Designing a nanobody against a Streptomyces polyketide cyclase

A methionine on one of the target's helices lay at the heart of this site, surrounded by the binder's side chains. The target was a polyketide cyclase from Streptomyces, and the binder was a nanobody.

The target sequence: MIPVNDKPLSKRTPEEVYASHGAALMAEDLDALAANFAEDAVIITPAGVRHGKDGARQNFTQLFSDLPQAEWDMKTTLFGGEILFLEWSATSAENNATHGVDTFVIRDGLIQAQTVRYALTPKSR

The starting nanobody: QVQLQESGGGLVQPGGSLRLSCAASGFTFISLGMSWVRQAPGEGREWVSSINLKGDNTYYDDSVKGRFTIARDNVKNTLYLLMDSLKSDDTAVYYCTTWVSRPGTHHSRAVWGQGTQVTVSS

The predicted pose of the binder on its target:
């Protein structure tokens, strides 16, 4: 038997959820990303409001279309209890993103809410 | 600067075992733990496993649970992936990756190794 850390998802701290989120983001693994969201999560972008794991998949599908195989620069990562504030930029073959800002609410080991905004600029030609 | 270098890949028959290593240098900038990610030819990347900074919380994709074990040695700054019961679907280039920051800052960046090839075939 291989000893595996089977800590229930509900026991994860916000920092552990963010670490899982970051690993899934780097892999561009939509299933791994969605697994960190609550079934009733609320996800808000300038384009509108989406819900749950399916909403997360839709938003990250768009993100990876905008920024394929991106190199991520998390300029600011700050935890305040259940709230995570991210400020970021990214470079990719298609576009760069500047002024990326996310807020996450993380409770019971899952992302309960996310807001996210970023500005796309075409890759310098 | 943090650099990551994977090793230990190779050709193995189905049911075989391999141990991958990832040597990290530039230790003062490592944060958030470390991960293994794999990519088969013509496929997207797939997250495989992660381990926290301390090494006492480990996470696995369902496709590798019970077969793969992630571990780290923080004295040697080395990440490991022990792979047992290998299948043809495990054929891929395996990368280690991490988020790098220094204590007292809120800034981090993703760092990737060059990868090591694992091939499972009869």
């Amino acid at each position: 038997m291989i000893p595996v850390n089977d800590k229930p998802l509900s026991k994860r701290t916000p920092e552990e959820v963010y670490a899982s989120h970051g690993a899934a983001l780097m892999a561009e693994d939509l299933d791994a990303l969605a697994a960190n969201f609550a079934e009733d999560a609320v996800i808000i972008t300038p384009a509108g409001v989406r819900h749950g794991k399916d909403g997360a998949r839709q938003n990250f599908t768009q993100l990876f279309s905008d920024l394929p195989q991106a190199e991520w620069d998390m300029k600011t990562t700050l935890f305040g209890g259940e709230i995570l504030f991210l400020e970021w930029s990214a470079t990719s073959a298609e576009n760069n993103a500047t002024h990326g800002v996310d807020t996450f609410v993380i409770r019971d080991g899952l992302i309960q809410a996310q807001t996210v905004r970023y500005a796309l600029t075409p890759k310098s030609r | 600067q943090v650099q990551l270098q994977e090793s230990g890949g190779g050709l193995v028959q189905p049911g075989g075992s391999l141990r991958l290593s990832c040597a990290a240098s530039g230790f003062t900038f490592i944060s958030l733990g470390m991960s293994w990610v794999r990519q088969a030819p013509g496929e997207g990347r797939e997250w495989v496993s992660s381990i926290n900074l301390k090494g006492d919380n480990t996470y696995y994709d369902d496709s590798v649970k019970g077969r793969f074990t992630i571990a780290r040695d923080n004295v040697k700054n080395t990440l490991y992936l022990l792979m047992d019961s290998l299948k043809s679907d495990d054929t891929a280039v395996y990368y280690c990756t991490t988020w790098v920051s220094r204590p007292g800052t809120h800034h981090s960046r993703a760092v990737w190794g060059q990868g090591t090839q694992v091939t499972v075939s009869s």

Nothing was measured in a lab: structures and outcomes alike were computed predictions. Residues are numbered sequentially along each chain, not by an antibody scheme.

That methionine was Met26, and the binder met it with Thr97, Trp99, Ala110 and Trp112. The binder's CDR3 loop also paired with a target strand at Met74 and Thr77, while CDR2 reached the target's Glu16 and N-terminal segment. Each trial mutated the working design, meaning the best one so far.

1. Consider aspartate 56 to glycine with serine 108 to glutamine, which left predicted binding about the same. Gly56 gave up a backbone hydrogen bond to the target's Asn5, while Gln108 kept serine's backbone pairing with the target's Met74. The lost bond seemed dispensable, and the starting sequence remained the working design.

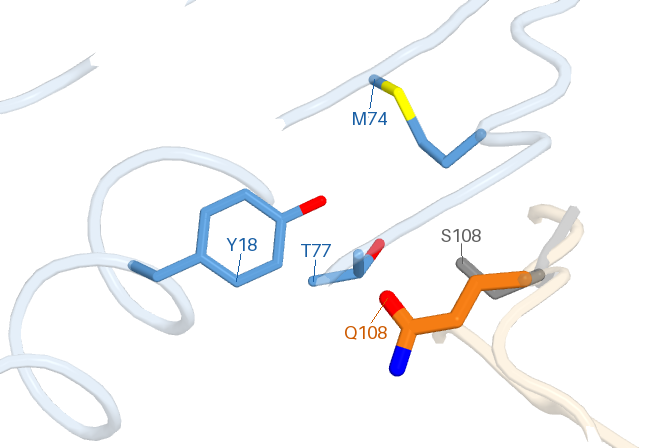
Serine 108 to glutamine beside Tyr18, Met74 and Thr77, with the old side chain gray, the new one orange and target residues blue. Each close-up shows one of several predicted models, with close polar atoms joined by dashes; some don't hold up in repeat predictions, and the text doesn't count them.

2. Modeling suggested that, upon changing aspartate 56 to lysine, the binder lost a great deal of affinity. Aspartate's backbone had bonded to the target's Asn5, but the variant could not be placed reliably. Since glycine had been tolerated, lysine's positive charge or length was the more plausible culprit.

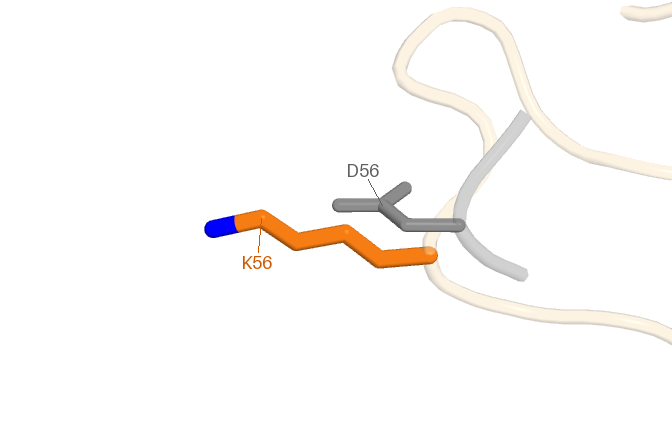
Aspartate 56 to lysine, with no target residue near enough to draw.

3. Glycine 55 to asparagine with serine 108 to glutamine was a predicted improvement. Asn55 hydrogen-bonded to the target's Glu16, where glycine had made no lasting contact. Gln108 kept its pairing with the target's Met74 and added a bond to Tyr18, though binder Thr69 left target Ile2. Neither mutation was tested alone, and both entered the working design.

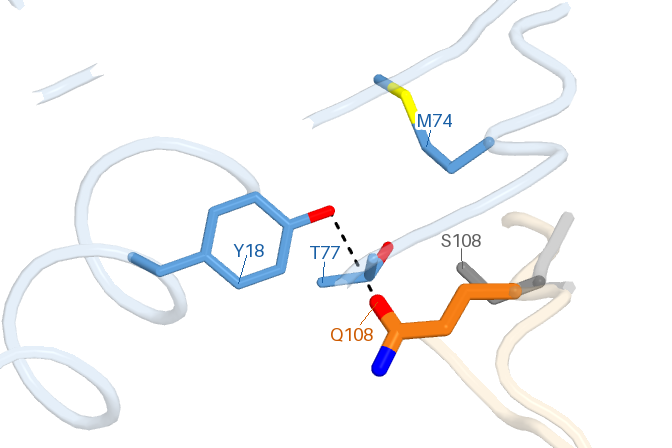
Serine 108 to glutamine among the target's Tyr18, Met74 and Thr77.

4. Consider threonine 58 to alanine, which made little difference to predicted binding. In the working design, threonine only grazed the target's Asp6. Alanine rested against the target's Asn5 and paired backbones with Lys7, while binder Asn52 and Tyr60 settled against target Glu16 and Asp6, respectively. These contacts brought no evident benefit, so threonine stayed.

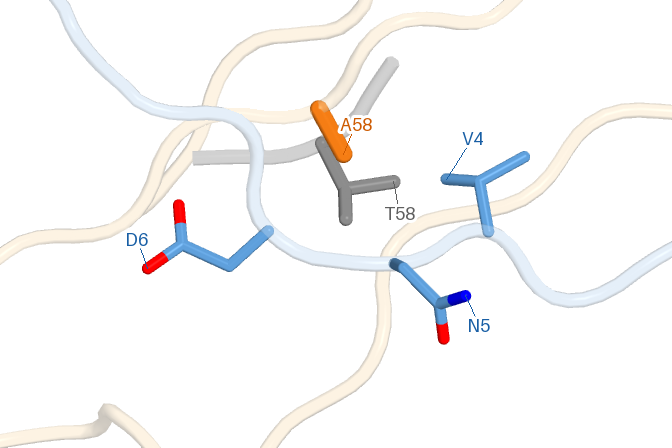
Threonine 58 to alanine near the target's Val4, Asn5 and Asp6.

5. Modeling suggested that, with asparagine 52 to aspartate and glutamine 108 to threonine, the binder lost affinity. Position 52 exchanged a hydrogen bond to the target's Glu16 for a negative charge beside that acid. Thr108 still paired with the target's Met74 but bonded to Thr77 instead of Tyr18. Repulsion may have contributed, though the effects could not be separated. Neither mutation was kept.

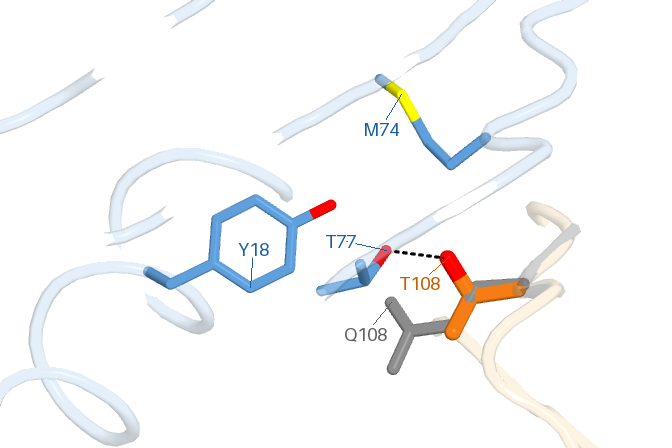
Glutamine 108 to threonine beside the target's Tyr18, Met74 and Thr77.

6. Serine 35 to glutamate with alanine 110 to aspartate was a large predicted setback, and was dropped. Ser35 had brushed the target's Ala23, and Ala110 had lain against its Met26. No dependable arrangement emerged for the variant. Burying charges against nonpolar residues is usually costly, and either mutation could have been responsible.

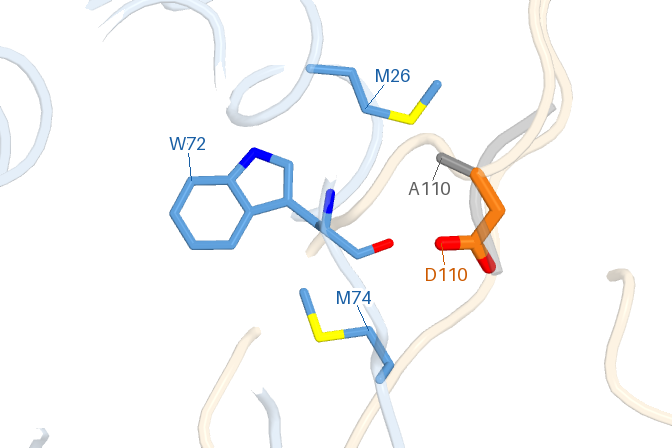
Alanine 110 to aspartate, overlaid on the earlier design's pose, with the target's Met26, Trp72 and Met74.

7. Consider tryptophan 99 to tyrosine, which sharply weakened predicted binding. Tryptophan had spread across the target's Gly22, Met26, Trp72 and Met74, whereas the tyrosine variant found no convincing fit. Presumably a smaller ring with a hydroxyl could not fill that nonpolar patch. Tryptophan stayed.

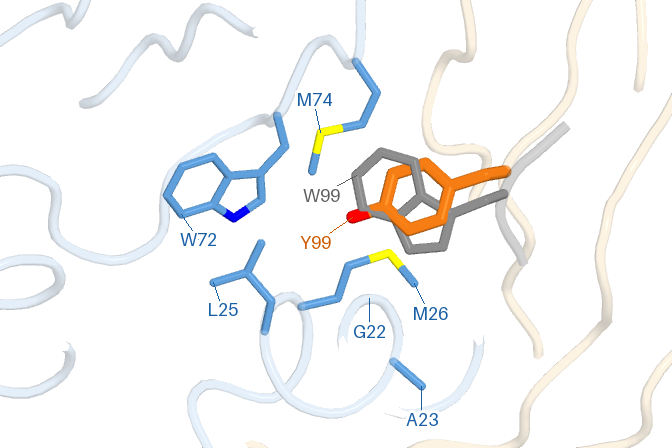
Tryptophan 99 to tyrosine among the target's Gly22, Ala23, Leu25, Met26, Trp72 and Met74.

8. Modeling suggested that, upon changing asparagine 52 to methionine, the binder gained substantial affinity. A hydrogen bond to the target's Glu16 gave way to packing against Glu16 and Ala19, and binder Gln108 gained a bond to target Thr77. Even glutamate has a hydrocarbon stem, which, together with the alanine, may have suited a flexible nonpolar partner. Met52 joined the working design.

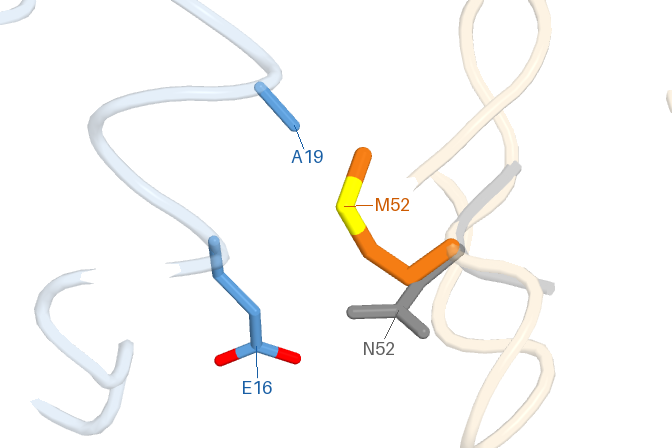
Asparagine 52 to methionine beside the target's Glu16 and Ala19.

9. Methionine 52 to aspartate was, by prediction, a severe setback. Packing against the target's Glu16 and Ala19 was replaced by one acid facing another. Binder Leu32 also left target Glu15, and Gln108 lost its bonds to target Tyr18 and Thr77. Repulsion and lost packing probably both mattered, and methionine remained.

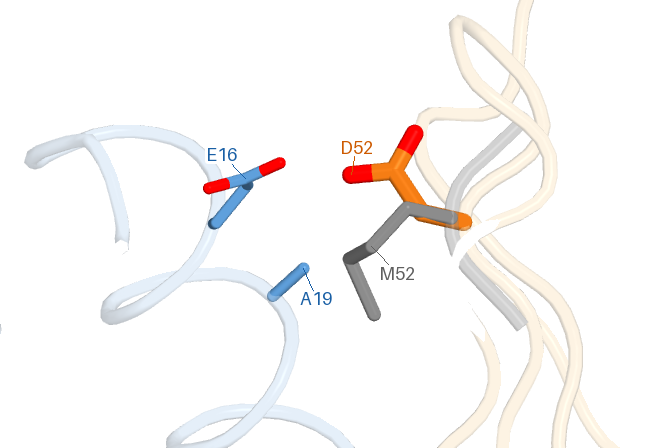
Methionine 52 to aspartate beside the target's Glu16 and Ala19.

10. Consider histidine 107 to tryptophan, which worsened predicted binding. Histidine had touched the target's Asp73 and Lys75 and hydrogen-bonded to the aspartate. Tryptophan retained only the Lys75 contact, and binder Gln108 lost its bond to target Thr77. The smaller polar ring seemed to suit this strand better, and it stayed.

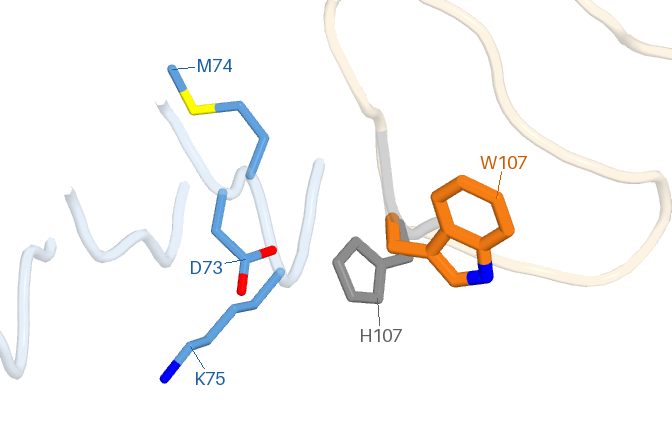
Histidine 107 to tryptophan along the target's Asp73, Met74 and Lys75.

11. Modeling suggested that serine 50 to isoleucine raised affinity. Serine had scarcely reached the target's Ala23. Isoleucine nestled against the target's Ala19, and binder Trp47 now met Ala23, so the gain plausibly came from covering the helix's alanines more fully. Ile50 was carried forward.

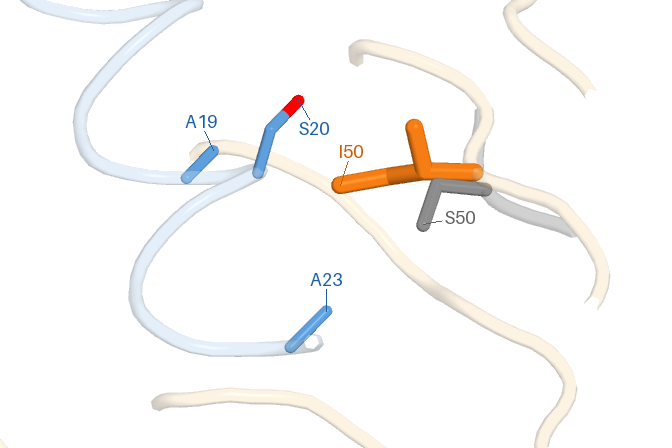
Serine 50 to isoleucine near the target's Ala19, Ser20 and Ala23.

12. Methionine 52 to aspartate, now alongside Ile50, was a predicted setback. Aspartate still touched the target's Glu16, but brought a like charge and lost contact with Ala19. Binder Asn55 lost its bond to Glu16, although binder Tyr59 moved against that residue. The charge mismatch apparently persisted, and methionine was retained.

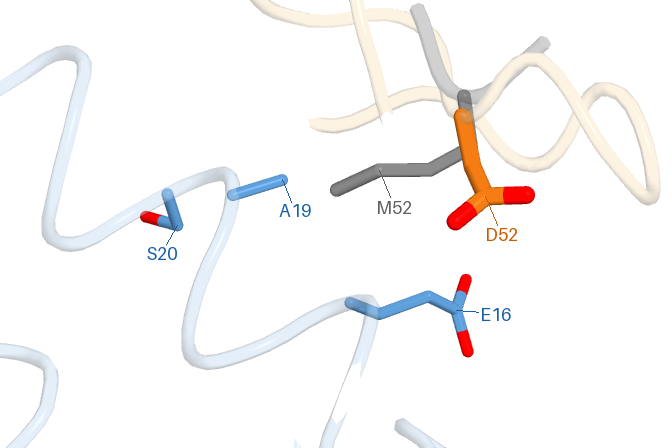
Methionine 52 to aspartate near the target's Glu16, Ala19 and Ser20.

13. Consider glycine 33 to aspartate with serine 35 to glycine, which greatly weakened predicted binding. Asp33 pressed against the target's Ala19, which glycine had only skimmed, and Gly35 lost serine's faint touch on target Ala23. Binder Leu32 and Asn57 left target Glu15 and Lys7, while Tyr59 traded packing against target Leu9 for Glu16. Crowding or buried charge may have shifted the fit, but neither mutation was isolated. Both were dropped.

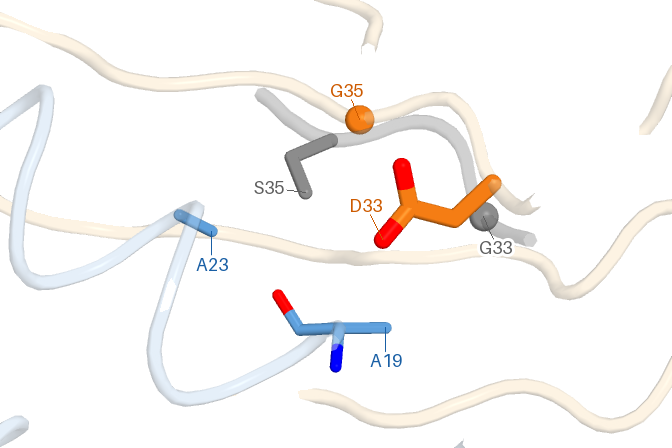
Glycine 33 to aspartate and serine 35 to glycine, with the target's Ala19 and Ala23.

14. Modeling suggested that, upon changing arginine 109 to lysine, the binder roughly retained its affinity. Lysine preserved the salt bridge to the target's Asp73 and also leaned against it. Either positive side chain seemed adequate, and arginine stayed.

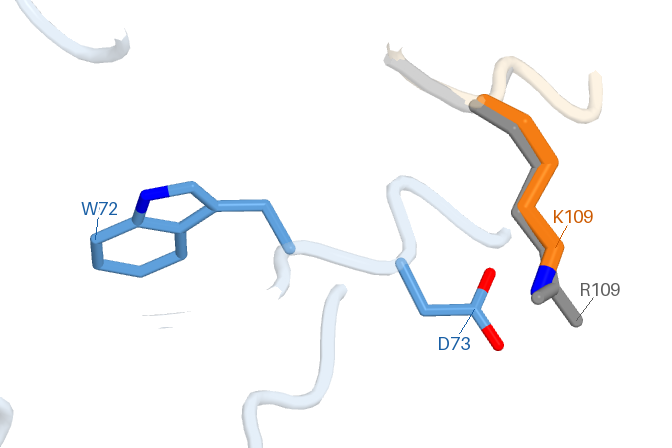
Arginine 109 to lysine beside the target's Trp72 and Asp73.

15. Glycine 33 to tyrosine with histidine 106 to tyrosine was a major predicted setback, and was not kept. Tyr106 preserved histidine's backbone pairing with the target's Thr77 and its contact with Leu78. Tyr33 lay against the target's Ala19 and Ala23, where glycine had hardly reached Ala19, and binder Leu32 lost target Glu15. Bulk at 33 was a reasonable suspect, though the contacts did not settle the question.

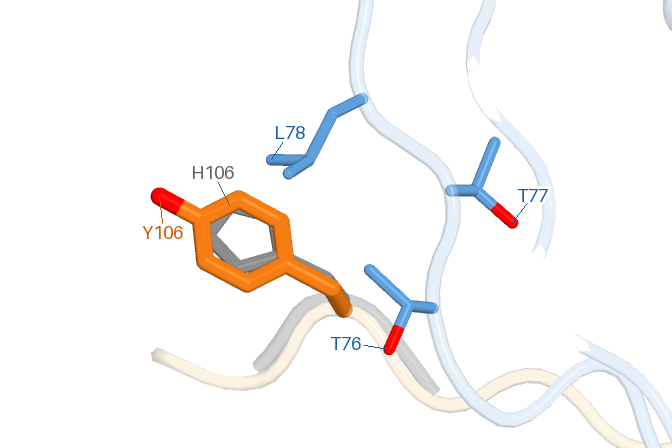
Histidine 106 to tyrosine along the target's Thr76, Thr77 and Leu78.

The best design overall carried serine 50 to isoleucine, asparagine 52 to methionine, glycine 55 to asparagine and serine 108 to glutamine. It was predicted to bind far better than the start, with a confidently modeled interface.

The final nanobody: QVQLQESGGGLVQPGGSLRLSCAASGFTFISLGMSWVRQAPGEGREWVSIIMLKNDNTYYDDSVKGRFTIARDNVKNTLYLLMDSLKSDDTAVYYCTTWVSRPGTHHQRAVWGQGTQVTVSS

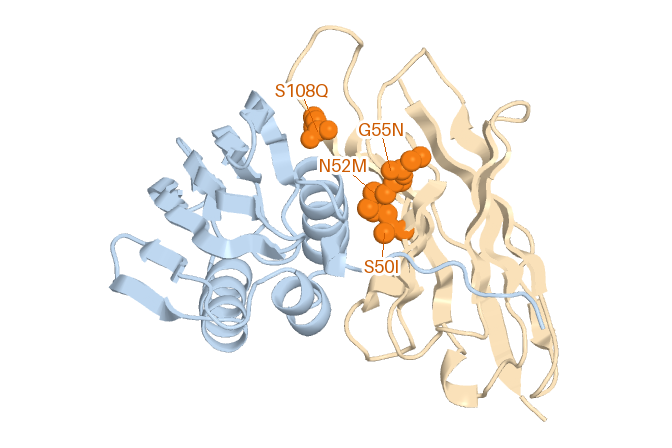
The whole final complex, with the target pale blue, the binder pale orange and the side chains that differ from the start as orange spheres.

So what did this target want? Around its Met26, the predictions favored a largely nonpolar cradle, with binder Trp99 supported by Thr97, Ala110 and Trp112. Over its Glu16 and Ala19, they favored hydrophobic side chains at binder positions 50 and 52, with neutral Asn55, Asn57 and Tyr59 hydrogen-bonding to the acid. Along its strand, they favored backbone pairing through binder positions 106 and 108, with histidine at 107 and a positive charge at 109 facing the target's Asp73.

The predictions argued against aspartate at binder position 52, lysine at 56, tyrosine at 99 and tryptophan at 107. More tentatively, because those mutations came in pairs, they favored keeping Gly33, Ser35 and Ala110 small and uncharged.